Engineer: The target is acylphosphatase from Actinomycetes: MADQSADRPAPSRGCTTGRLLRVSGRVQGVFFRASTQSEAEDLSLTGWVRNTDQGDVEVLIGGQGPAVDALIRWCHRGPEKARVDHVDERGATDEELASLPASGFEIRR

The starting antibody Fv is: VH: EVQLQQSGADLVKPGASVKLSCTASGFTFTDLVMHWVKQRPEQGLEWIGRIVVKFGFIKYDPKFQGKATITTDTSSNTAYLQLSSLTSEDTAVYYCASYIRGRNQYFEYWGQGTSVTVSS VL: DIQMTQSPASLSASVGETVTITCRASGNILFLLAWYQQKQGKSPQLLVYSPDNLKDGVPSRFSGSGSGTQYSLKINSLQPEDFGSYYCQHYSTAPYTFGGGTKLEIK

Predicted structure:
Amino acid sequence: MADQSADRPAPSRGCTTGRLLRVSGRVQGVFFRASTQSEAEDLSLTGWVRNTDQGDVEVLIGGQGPAVDALIRWCHRGPEKARVDHVDERGATDEELASLPASGFEIRR
Amino acid sequence: EVQLQQSGADLVKPGASVKLSCTASGFTFTDLVMHWVKQRPEQGLEWIGRIVVKFGFIKYDPKFQGKATITTDTSSNTAYLQLSSLTSEDTAVYYCASYIRGRNQYFEYWGQGTSVTVSS
Amino acid sequence: DIQMTQSPASLSASVGETVTITCRASGNILFLLAWYQQKQGKSPQLLVYSPDNLKDGVPSRFSGSGSGTQYSLKINSLQPEDFGSYYCQHYSTAPYTFGGGTKLEIK
């Protein structure tokens, strides 16, 4: 086993994984932001969610990698009234990681 | 359809501990979020805490921190609520309630409740 | 922590009347509110969620409404089976507190 993570705990890798999402479709006016916040609370994630002027929802997510992945999967489905057409995702920048709330998941404008 | 079956009534002495169980069926246990709710006689519902089974994420109402301990056993599809240092204030019916994580977060499924009576 | 203030604590009404129960949250809960009915000796059961959606099988005489911090449950044309206790609960951020309850009694 030549895996470098086997030599030490992976709390730094598992402590904060940052992703930014842009969710498109019929995703505004369907409780997407509130539902994202509620799901993120169950997953002990930090970050924020906002509506964009282009009609999309943008989500910055920080937390443990498997929990971050779970929220991303949820965003592909969204709340019951949403129709999610596409989820564009990327790694969070260092500035975005530094800007994550200390705790909790915020709804932003 | 999730079904929640709770353990039977307990009569316990002050100062003791009790461990209540809630066994889930009808869905993958690790996909559930399990909540515990207290109802004292002639009083309303009090949220105690919950566990997100898959990840082991636990939260308590501050009023129950130190009183209540929530655990699970995934091999038996069972969530537990342990209450310590029992007093008469702990005499209540205790409910488990749940939802499937990633769906709606209101309490869609309820157990039948377990009555705990603390008397000397 | 968000606290729920539910009113009235008790309410007497006759079959056929319309009643309204209210809940106020101490902070914005963004429609993340549910209403439960509890009959004597039974577990609570979900009625309404988010805040105007009826659970399947709930009669249309029940309706929820509200936004921000103010929410209401309305029961039109009360039936004998509607008497019991009603609780609101938010599910925004922990602790997920309940309102104090409303006991609805037949007059």
């Amino acid at each position: 086993m030549a895996d470098q993570s086997a030599d030490r705990p992976a709390p730094s890798r598992g402590c904060t994984t940052g992703r930014l999402l842009r969710v498109s479709g019929r995703v505004q006016g369907v409780f997407f932001r509130a539902s994202t916040q509620s799901e993120a609370e169950d997953l002990s994630l930090t970050g924020w969610v906002r509506n964009t002027d282009q009609g999309d929802v943008e989500v910055l997510i920080g937390g443990q990698g498997p929990a971050v992945d779970a929220l991303i999967r949820w965003c592909h489905r969204g709340p019951e009234k949403a129709r999610v057409d596409h989820v564009d995702e990327r790694g969070a920048t260092d500035e975005e990681l530094a800007s994550l709330p200390a705790s909790g998941f915020e709804i932003r404008r | 359809e999730v079904q929640l079956q709770q353990s039977g009534a307990d009569l316990v002495k002050p100062g003791a501990s009790v461990k209540l169980s809630c066994t889930a069926s009808g869905f993958t246990f690790t996909d559930l979020v399990m909540h515990w709710v207290k109802q004292r006689p002639e009083q309303g519902l009090e949220w105690i805490g919950r566990i997100v089974v898959k990840f082991g994420f636990i939260k308590y109402d501050p009023k129950f921190q130190g009183k209540a301990t929530i655990t699970t056993d995934t091999s038996s599809n069972t969530a537990y609520l342990q209450l310590s240092s029992l007093t008469s204030e702990d005499t209540a019916v205790y409910y488990c309630a749940s939802y499937i994580r990633g769906r709606n977060q209101y309490f869609e499924y309820w157990g039948q409740g377990t009555s705990v009576t603390v008397s000397s | 922590d968000i606290q729920m203030t539910q009113s009235p604590a008790s309410l007497s009404a006759s079959v056929g009347e319309t009643v309204t129960i209210t809940c106020r949250a101490s902070g914005n809960i963004l429609f993340l509110l549910a209403w439960y009915q509890q009959k004597q000796g039974k577990s609570p059961q979900l009625l309404v969620y988010s805040p105007d959606n009826l659970k399947d099988g709930v009669p249309s005489r029940f309706s929820g409404s509200g936004s921000g911090t103010q929410y209401s449950l309305k029961i039109n044309s009360l039936q004998p089976e509607d008497f019991g206790s009603y609780y609101c609960q938010h599910y925004s951020t922990a602790p997920y507190t309940f309102g104090g309850g409303t006991k609805l009694e037949i007059k």

Analyst: All structures here are modelled, and every binding outcome is predicted from them rather than measured.

Engineer: Numbering each chain sequentially, with H: for heavy, L: for light and no prefix for the target, what do H:Arg103Gln and L:Thr93Pro do together?

Analyst: Predicted binding is greatly reduced. H:Arg103 in CDR-H3 only grazes Glu39 and Arg77, while L:Thr93 in CDR-L3 rests against Glu41. The mutant has no reliable pose, so its contacts are unknown. Proline could distort the loop, but neither swap can be singled out.

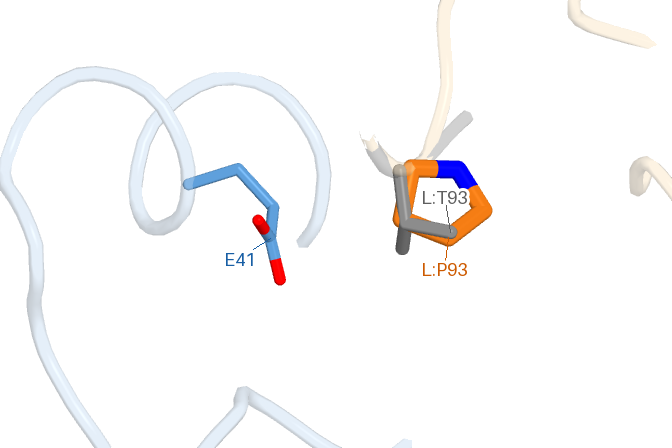
L:Thr93Pro is overlaid on the starting pose near Glu41, with the old side chain gray, the new one orange and target residues blue. Here and below, any dashes link polar atoms that lie close in one sampled model; some don't hold up in repeat predictions, and the text doesn't count them.

Engineer: What about H:Arg50Lys with H:Phe57Met, both in CDR-H2?

Analyst: The predicted effect is strongly negative. H:Arg50 forms a salt bridge with Asp42 and hydrogen-bonds to the Glu41 backbone, and H:Phe57 lies against Leu43, Ser44, Gln64 and Ala67. The mutant cannot be placed with confidence. Lysine lacks arginine's forked set of donors and methionine lacks the flat ring, so either loss could matter.

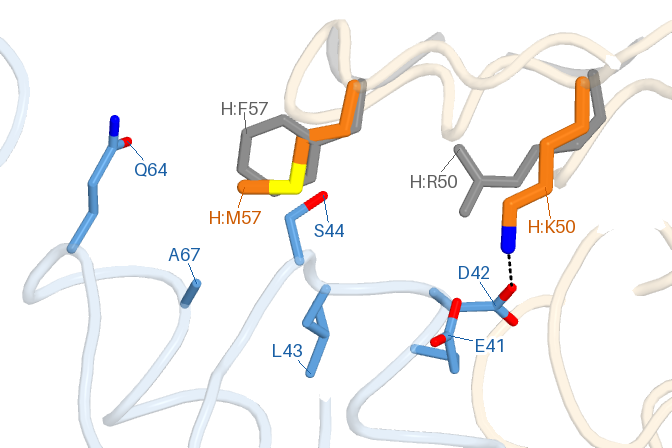
H:Arg50Lys and H:Phe57Met are shown with Glu41, Asp42, Leu43, Ser44, Gln64 and Ala67.

Engineer: How does L:Ser92Leu fare alone?

Analyst: In the starting design, it is predicted to be very damaging. This CDR-L3 serine has only glancing contact with Gln37 and Glu41, and the mutant yields no dependable pose. Those contacts don't explain so large a drop.

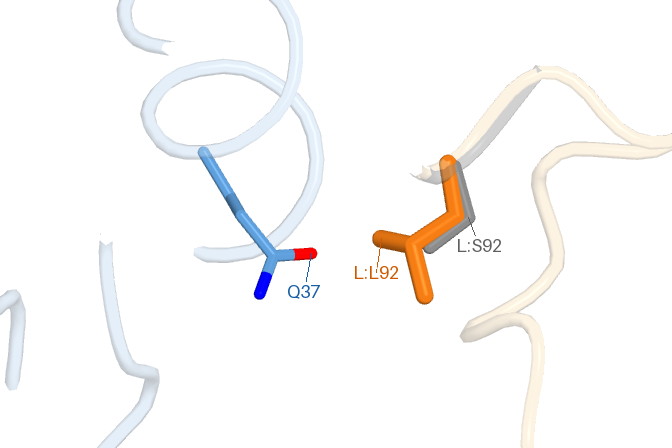
L:Ser92Leu is overlaid on the starting pose beside Gln37.

Engineer: And H:Val52Tyr with L:Tyr49His?

Analyst: The modelled interaction gets much weaker. H:Val52 in CDR-H2 sits against Asp42, and the framework residue L:Tyr49 just brushes Glu80. With the mutant's placement uncertain, crowding by the larger tyrosine is only a guess, and the histidine may contribute too.

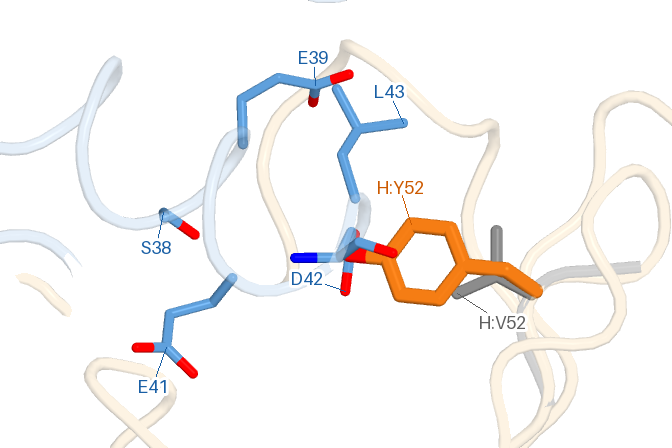
H:Val52Tyr is overlaid on the starting pose with Ser38, Glu39, Glu41, Asp42 and Leu43.

Engineer: What happens with H:Tyr99Thr in CDR-H3?

Analyst: Predicted binding is sharply reduced. The tyrosine both presses against Asp42 and hydrogen-bonds to it, whereas the mutant finds no convincing pose. Threonine also has a hydroxyl, but probably holds it too close to the backbone to reach that carboxylate.

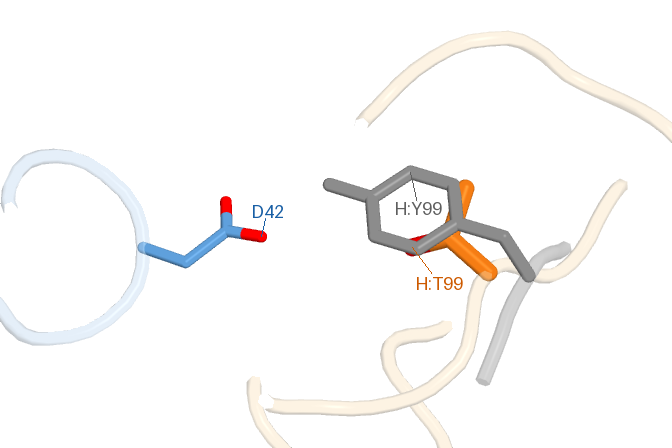
H:Tyr99Thr is overlaid on the starting pose next to Asp42.

Engineer: Suppose we combine H:Phe55Leu and H:Phe57Tyr.

Analyst: That has a large negative predicted effect. H:Phe55 covers Leu43, Pro66 and Ala67, and H:Phe57 shares this mostly nonpolar patch. There is no trustworthy mutant pose. Leucine offers less surface and tyrosine adds a polar hydroxyl, either of which might spoil the fit.

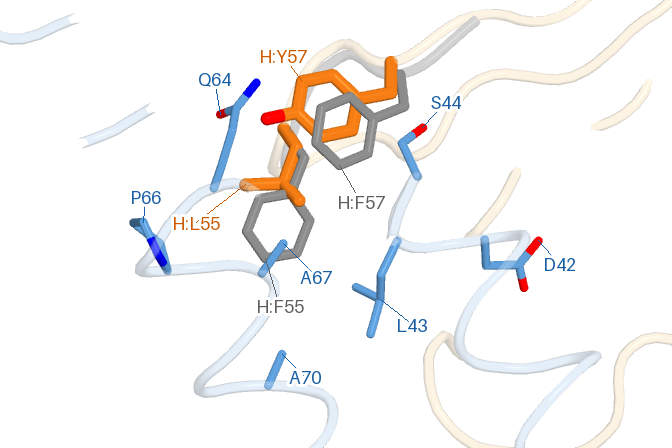
H:Phe55Leu and H:Phe57Tyr are overlaid on the starting pose around Leu43, Ser44, Gln64, Pro66 and Ala67.

Engineer: What do H:Gly102Ser and L:Ser50Leu give?

Analyst: A weaker modelled interaction, so the start remains the best design so far. The backbone of H:Gly102 in CDR-H3 hydrogen-bonds to Glu39, Trp74 and Arg77, which serine merely skims. In CDR-L2, the new leucine turns a faint contact with the target's Phe31 into real packing, and L:Leu32 gains contact with Ser38. The lost hydrogen bonds may outweigh these gains, though the swaps aren't separated.

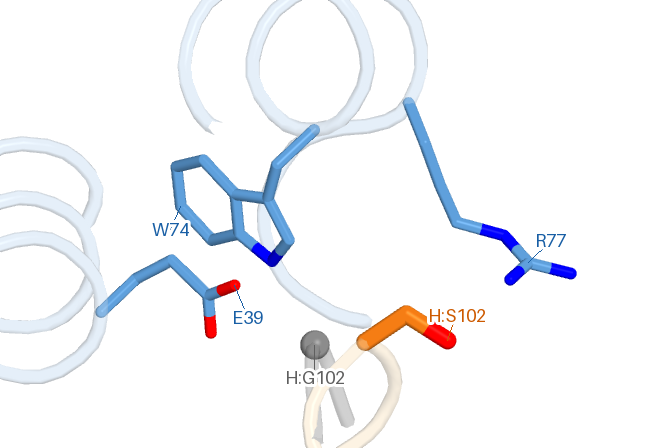
H:Gly102Ser is shown with Glu39, Trp74 and Arg77.

Engineer: How about L:Phe31Gly with L:Pro51Gln?

Analyst: Predicted binding is improved, and this becomes the best design so far. L:Phe31 in CDR-L1 leans on the target's own Phe31, which glycine hardly reaches. Position 51 in CDR-L2 goes from no steady contact to grazing that same ring, and L:Thr93 gains packing with Gln37. The contacts don't readily explain the gain. Removing a bulky ring or a rigid proline may let the loops settle better.

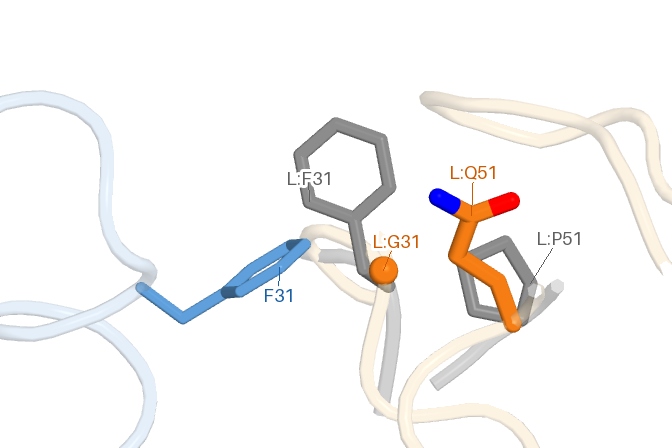
L:Phe31Gly and L:Pro51Gln are shown around the target's Phe31.

Engineer: With those carried forward, what does L:Tyr96Arg do?

Analyst: It is predicted to be advantageous and joins the best design so far. The CDR-L3 tyrosine scarcely meets Glu41 and Asp42, but arginine forms a salt bridge with Asp42. H:Gly102 loses its hydrogen bond to Trp74, and L:Thr93 its packing with Gln37 and Glu41. A long, positive side chain facing this acidic stretch of helix seems to be worth that cost.

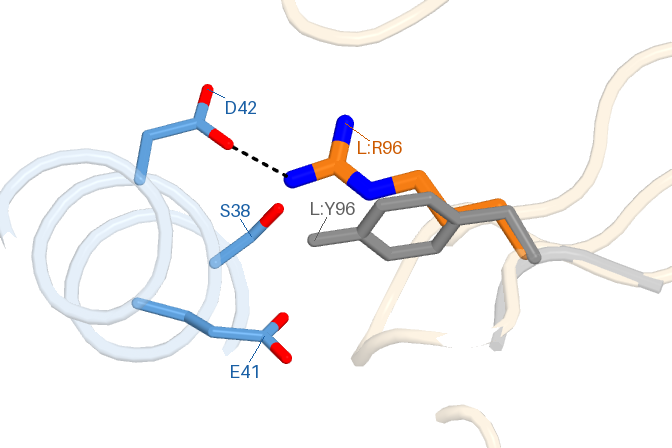
L:Tyr96Arg is shown with Ser38, Glu41 and Asp42.

Engineer: On that design, what about H:Gly102His?

Analyst: The modelled interaction gets far weaker. Glycine's backbone hydrogen bond to Glu39 disappears, and histidine only brushes Glu39, Trp74 and Arg77. H:Gln105 gains packing with Glu39, while L:Leu30 leaves Ile107. As with serine, a side chain here seems to keep the backbone from its partner.

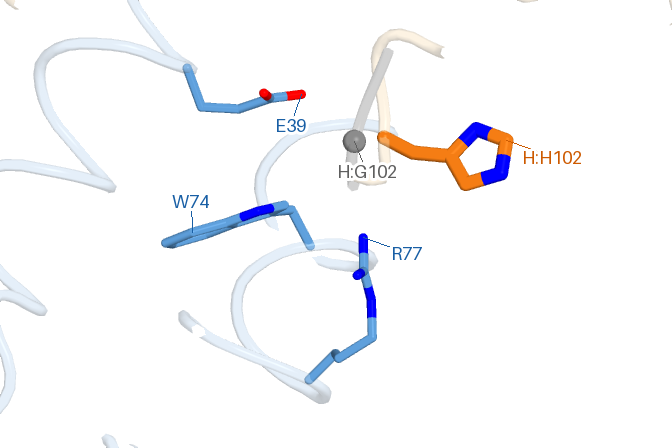
H:Gly102His is shown with Glu39, Trp74 and Arg77.

Engineer: And H:Arg101Lys paired with L:Ala94Tyr?

Analyst: The pair is predicted to be highly damaging. H:Arg101 in CDR-H3 forms a salt bridge with Glu39 and lies along Leu43, albeit near the like-charged Arg73. Lysine makes little contact with Glu39 or Leu43. In CDR-L3, L:Ala94's backbone hydrogen bond to Glu41 gives way to a tyrosine that packs against and hydrogen-bonds to Asp42, and L:Arg96 loses its salt bridge there. L:Thr93 gains a hydrogen bond to Glu41, but that seems poor compensation for the lost charge pairing. Either swap could be responsible.

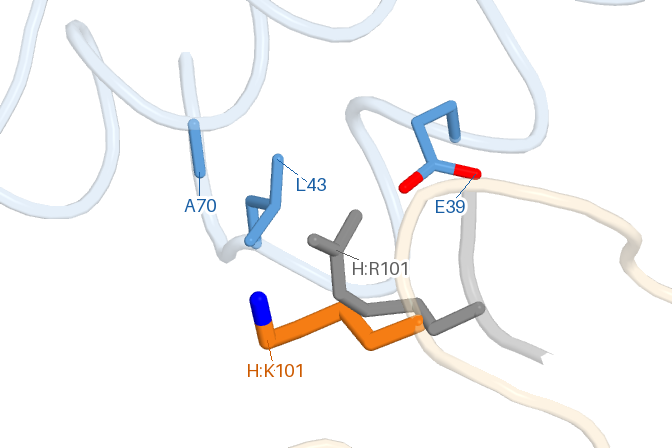
H:Arg101Lys is shown with Glu39, Leu43 and Ala70.

Engineer: What does H:Gly102Leu do?

Analyst: Predicted binding is heavily reduced. Leucine nestles against Ala70 and Trp74 and makes a backbone hydrogen bond to Arg77, but the bond to Glu39 goes and the pose shifts. H:Arg101 loses its hold on Glu39 and Leu43, and L:Leu30 comes off Ile107. The added bulk apparently gains local packing by displacing its neighbours.

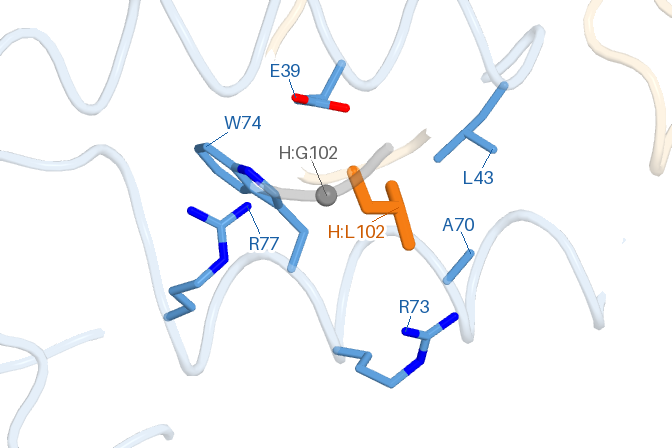
H:Gly102Leu is shown with Glu39, Leu43, Ala70, Arg73, Trp74 and Arg77.

Engineer: What comes of H:Arg103His with L:Ser92Gly?

Analyst: Predicted binding is about unchanged, and neither swap is kept. Histidine removes a positive charge near Arg77 but makes only faint contacts. Glycine adds a backbone hydrogen bond to Ser38, which serine only grazed. H:Gly102 regains Trp74 and L:Thr93 regains Gln37, while L:Leu30 loses Ile107. These changes may cancel out.

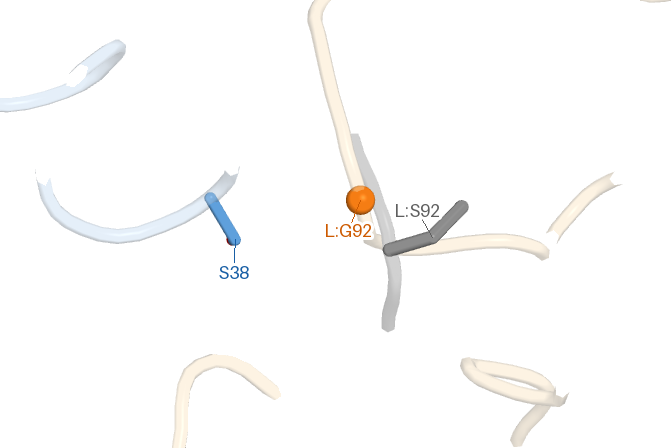
L:Ser92Gly is shown beside Ser38.

Engineer: How does L:Leu32Asp in CDR-L1 fare?

Analyst: The predicted effect is negative. Leucine's packing against Ala34 is traded for a hydrogen bond to Ser38. H:Gly102 recovers its bond to Trp74, but L:Tyr49 loses its packing with Glu80, and L:Ala94 its bond to Glu41. Nonpolar cover for Ala34 probably suits this spot better than a carboxylate, which is costly to strip of water.

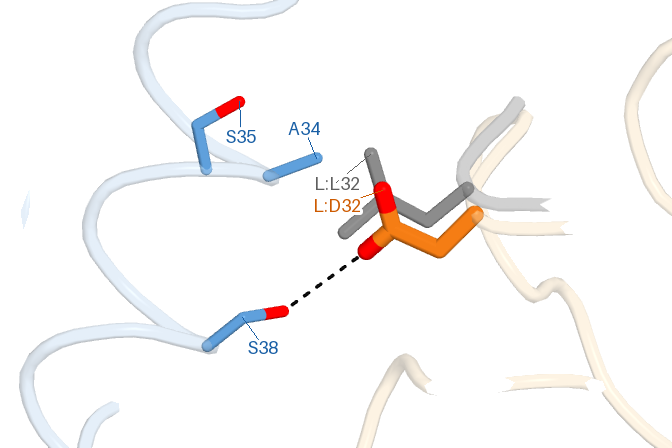
L:Leu32Asp is shown with Ala34, Ser35 and Ser38.

Engineer: What about L:Tyr91Glu and L:Ala94Phe, both in CDR-L3?

Analyst: Together they make the modelled interaction much weaker. Position 91 keeps its backbone hydrogen bond to Ser38, and H:Gln105 gains a bond to that serine. Phenylalanine packs against Glu41 in place of alanine's backbone hydrogen bond. This echoes the lost bond with tyrosine at 94, but adding negative charge near an acidic helix could also be the cause.

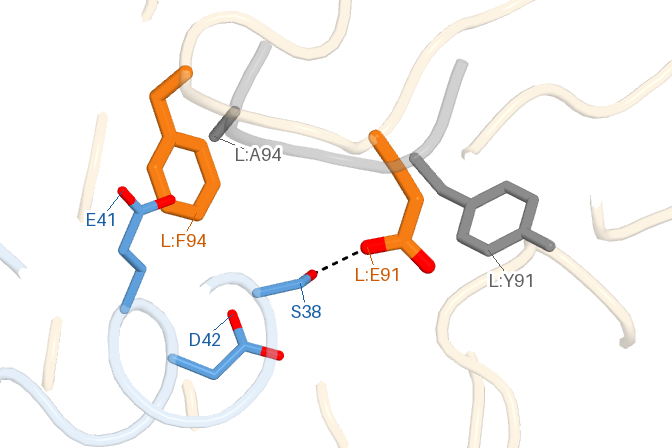
L:Tyr91Glu and L:Ala94Phe are shown with Ser38, Glu41 and Asp42.

Engineer: And L:Ser92Lys?

Analyst: It is predicted to be tolerated, with no clear gain, and isn't carried forward. Serine grazes Ser38 and Glu41, lysine grazes Gln37 and Ser38, and L:Leu30 slips off Ile107. The lysine forms no salt bridge, which may be why its charge brings no benefit.

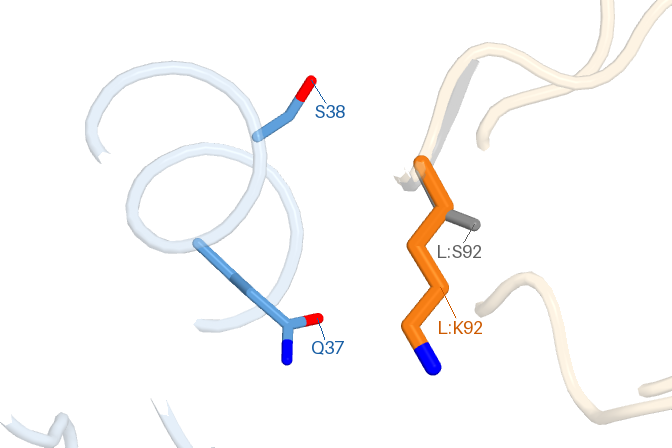
L:Ser92Lys is shown with Gln37 and Ser38.

Engineer: What happens with L:Leu30Glu and L:Ser92Leu?

Analyst: The predicted effect is positive, making this the best design so far. In CDR-L1, glutamate keeps leucine's packing against Ala34 and Ile107, presumably through its carbon stem. L:Leu92 settles against Ala34 and Gln37, where serine had no firm contact, and L:Thr93 also packs against Gln37. That extra surface may help, but the swaps share the credit. L:Ser92Leu alone was predicted to be very damaging in the starting design, so its effect seems to depend on the surrounding residues.

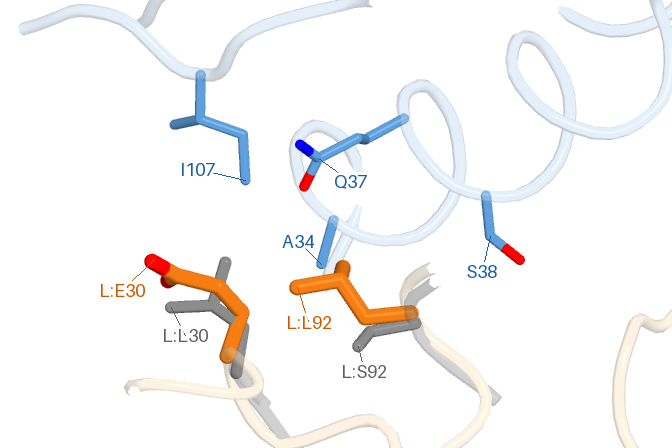
L:Leu30Glu and L:Ser92Leu are shown with Ala34, Gln37, Ser38 and Ile107.

Engineer: Which design is best overall?

Analyst: That one, with L:Leu30Glu, L:Phe31Gly, L:Pro51Gln, L:Ser92Leu and L:Tyr96Arg and an unchanged heavy chain. Its modelled interface is confident, and predicted binding is greatly improved over the start.

Its sequence is: VH: EVQLQQSGADLVKPGASVKLSCTASGFTFTDLVMHWVKQRPEQGLEWIGRIVVKFGFIKYDPKFQGKATITTDTSSNTAYLQLSSLTSEDTAVYYCASYIRGRNQYFEYWGQGTSVTVSS VL: DIQMTQSPASLSASVGETVTITCRASGNIEGLLAWYQQKQGKSPQLLVYSQDNLKDGVPSRFSGSGSGTQYSLKINSLQPEDFGSYYCQHYLTAPRTFGGGTKLEIK

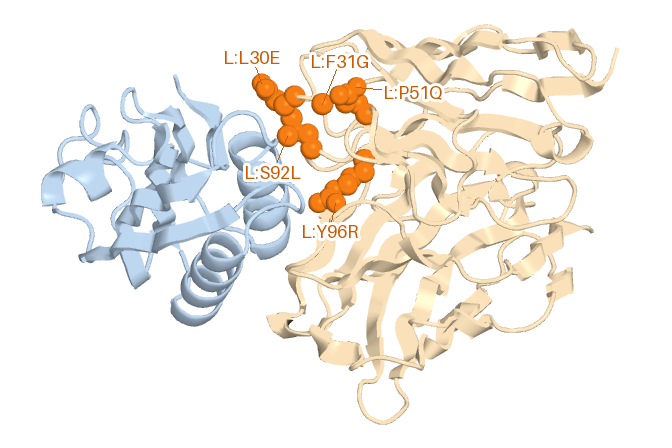
The whole final complex has the target in pale blue, the binder in pale orange and the side chains that differ from the start as orange spheres.

Engineer: So what does this target want from a binder?

Analyst: The predictions favor arginines and hydrogen-bond donors facing the acidic helix. H:Arg50 and L:Arg96 pair with Glu41 and Asp42, H:Lys59 with Glu41, and H:Arg101 with Glu39. H:Tyr99 reaches Asp42 and H:Gln105 reaches Glu39. Backbone bonds come from H:Gly102 to Glu39 and Arg77, L:Tyr91 to Ser38, and L:Ala94 to Glu41.

Around that polar core, they favor nonpolar cover: H:Phe55 and H:Phe57 over the Leu43 patch, L:Leu32 over Ala34 and Phe31, and, in this light chain, L:Leu92 against Ala34 and Gln37.

They argue against a side chain at H:102, shortening H:Tyr99 and putting aspartate at L:32. With less certainty, since the swaps came in pairs, they also disfavor lysine at H:50 or H:101, altering the CDR-H2 phenylalanines, and large rings at H:52 or L:94. A new contact seldom helps predicted binding when it displaces an existing salt bridge or backbone hydrogen bond.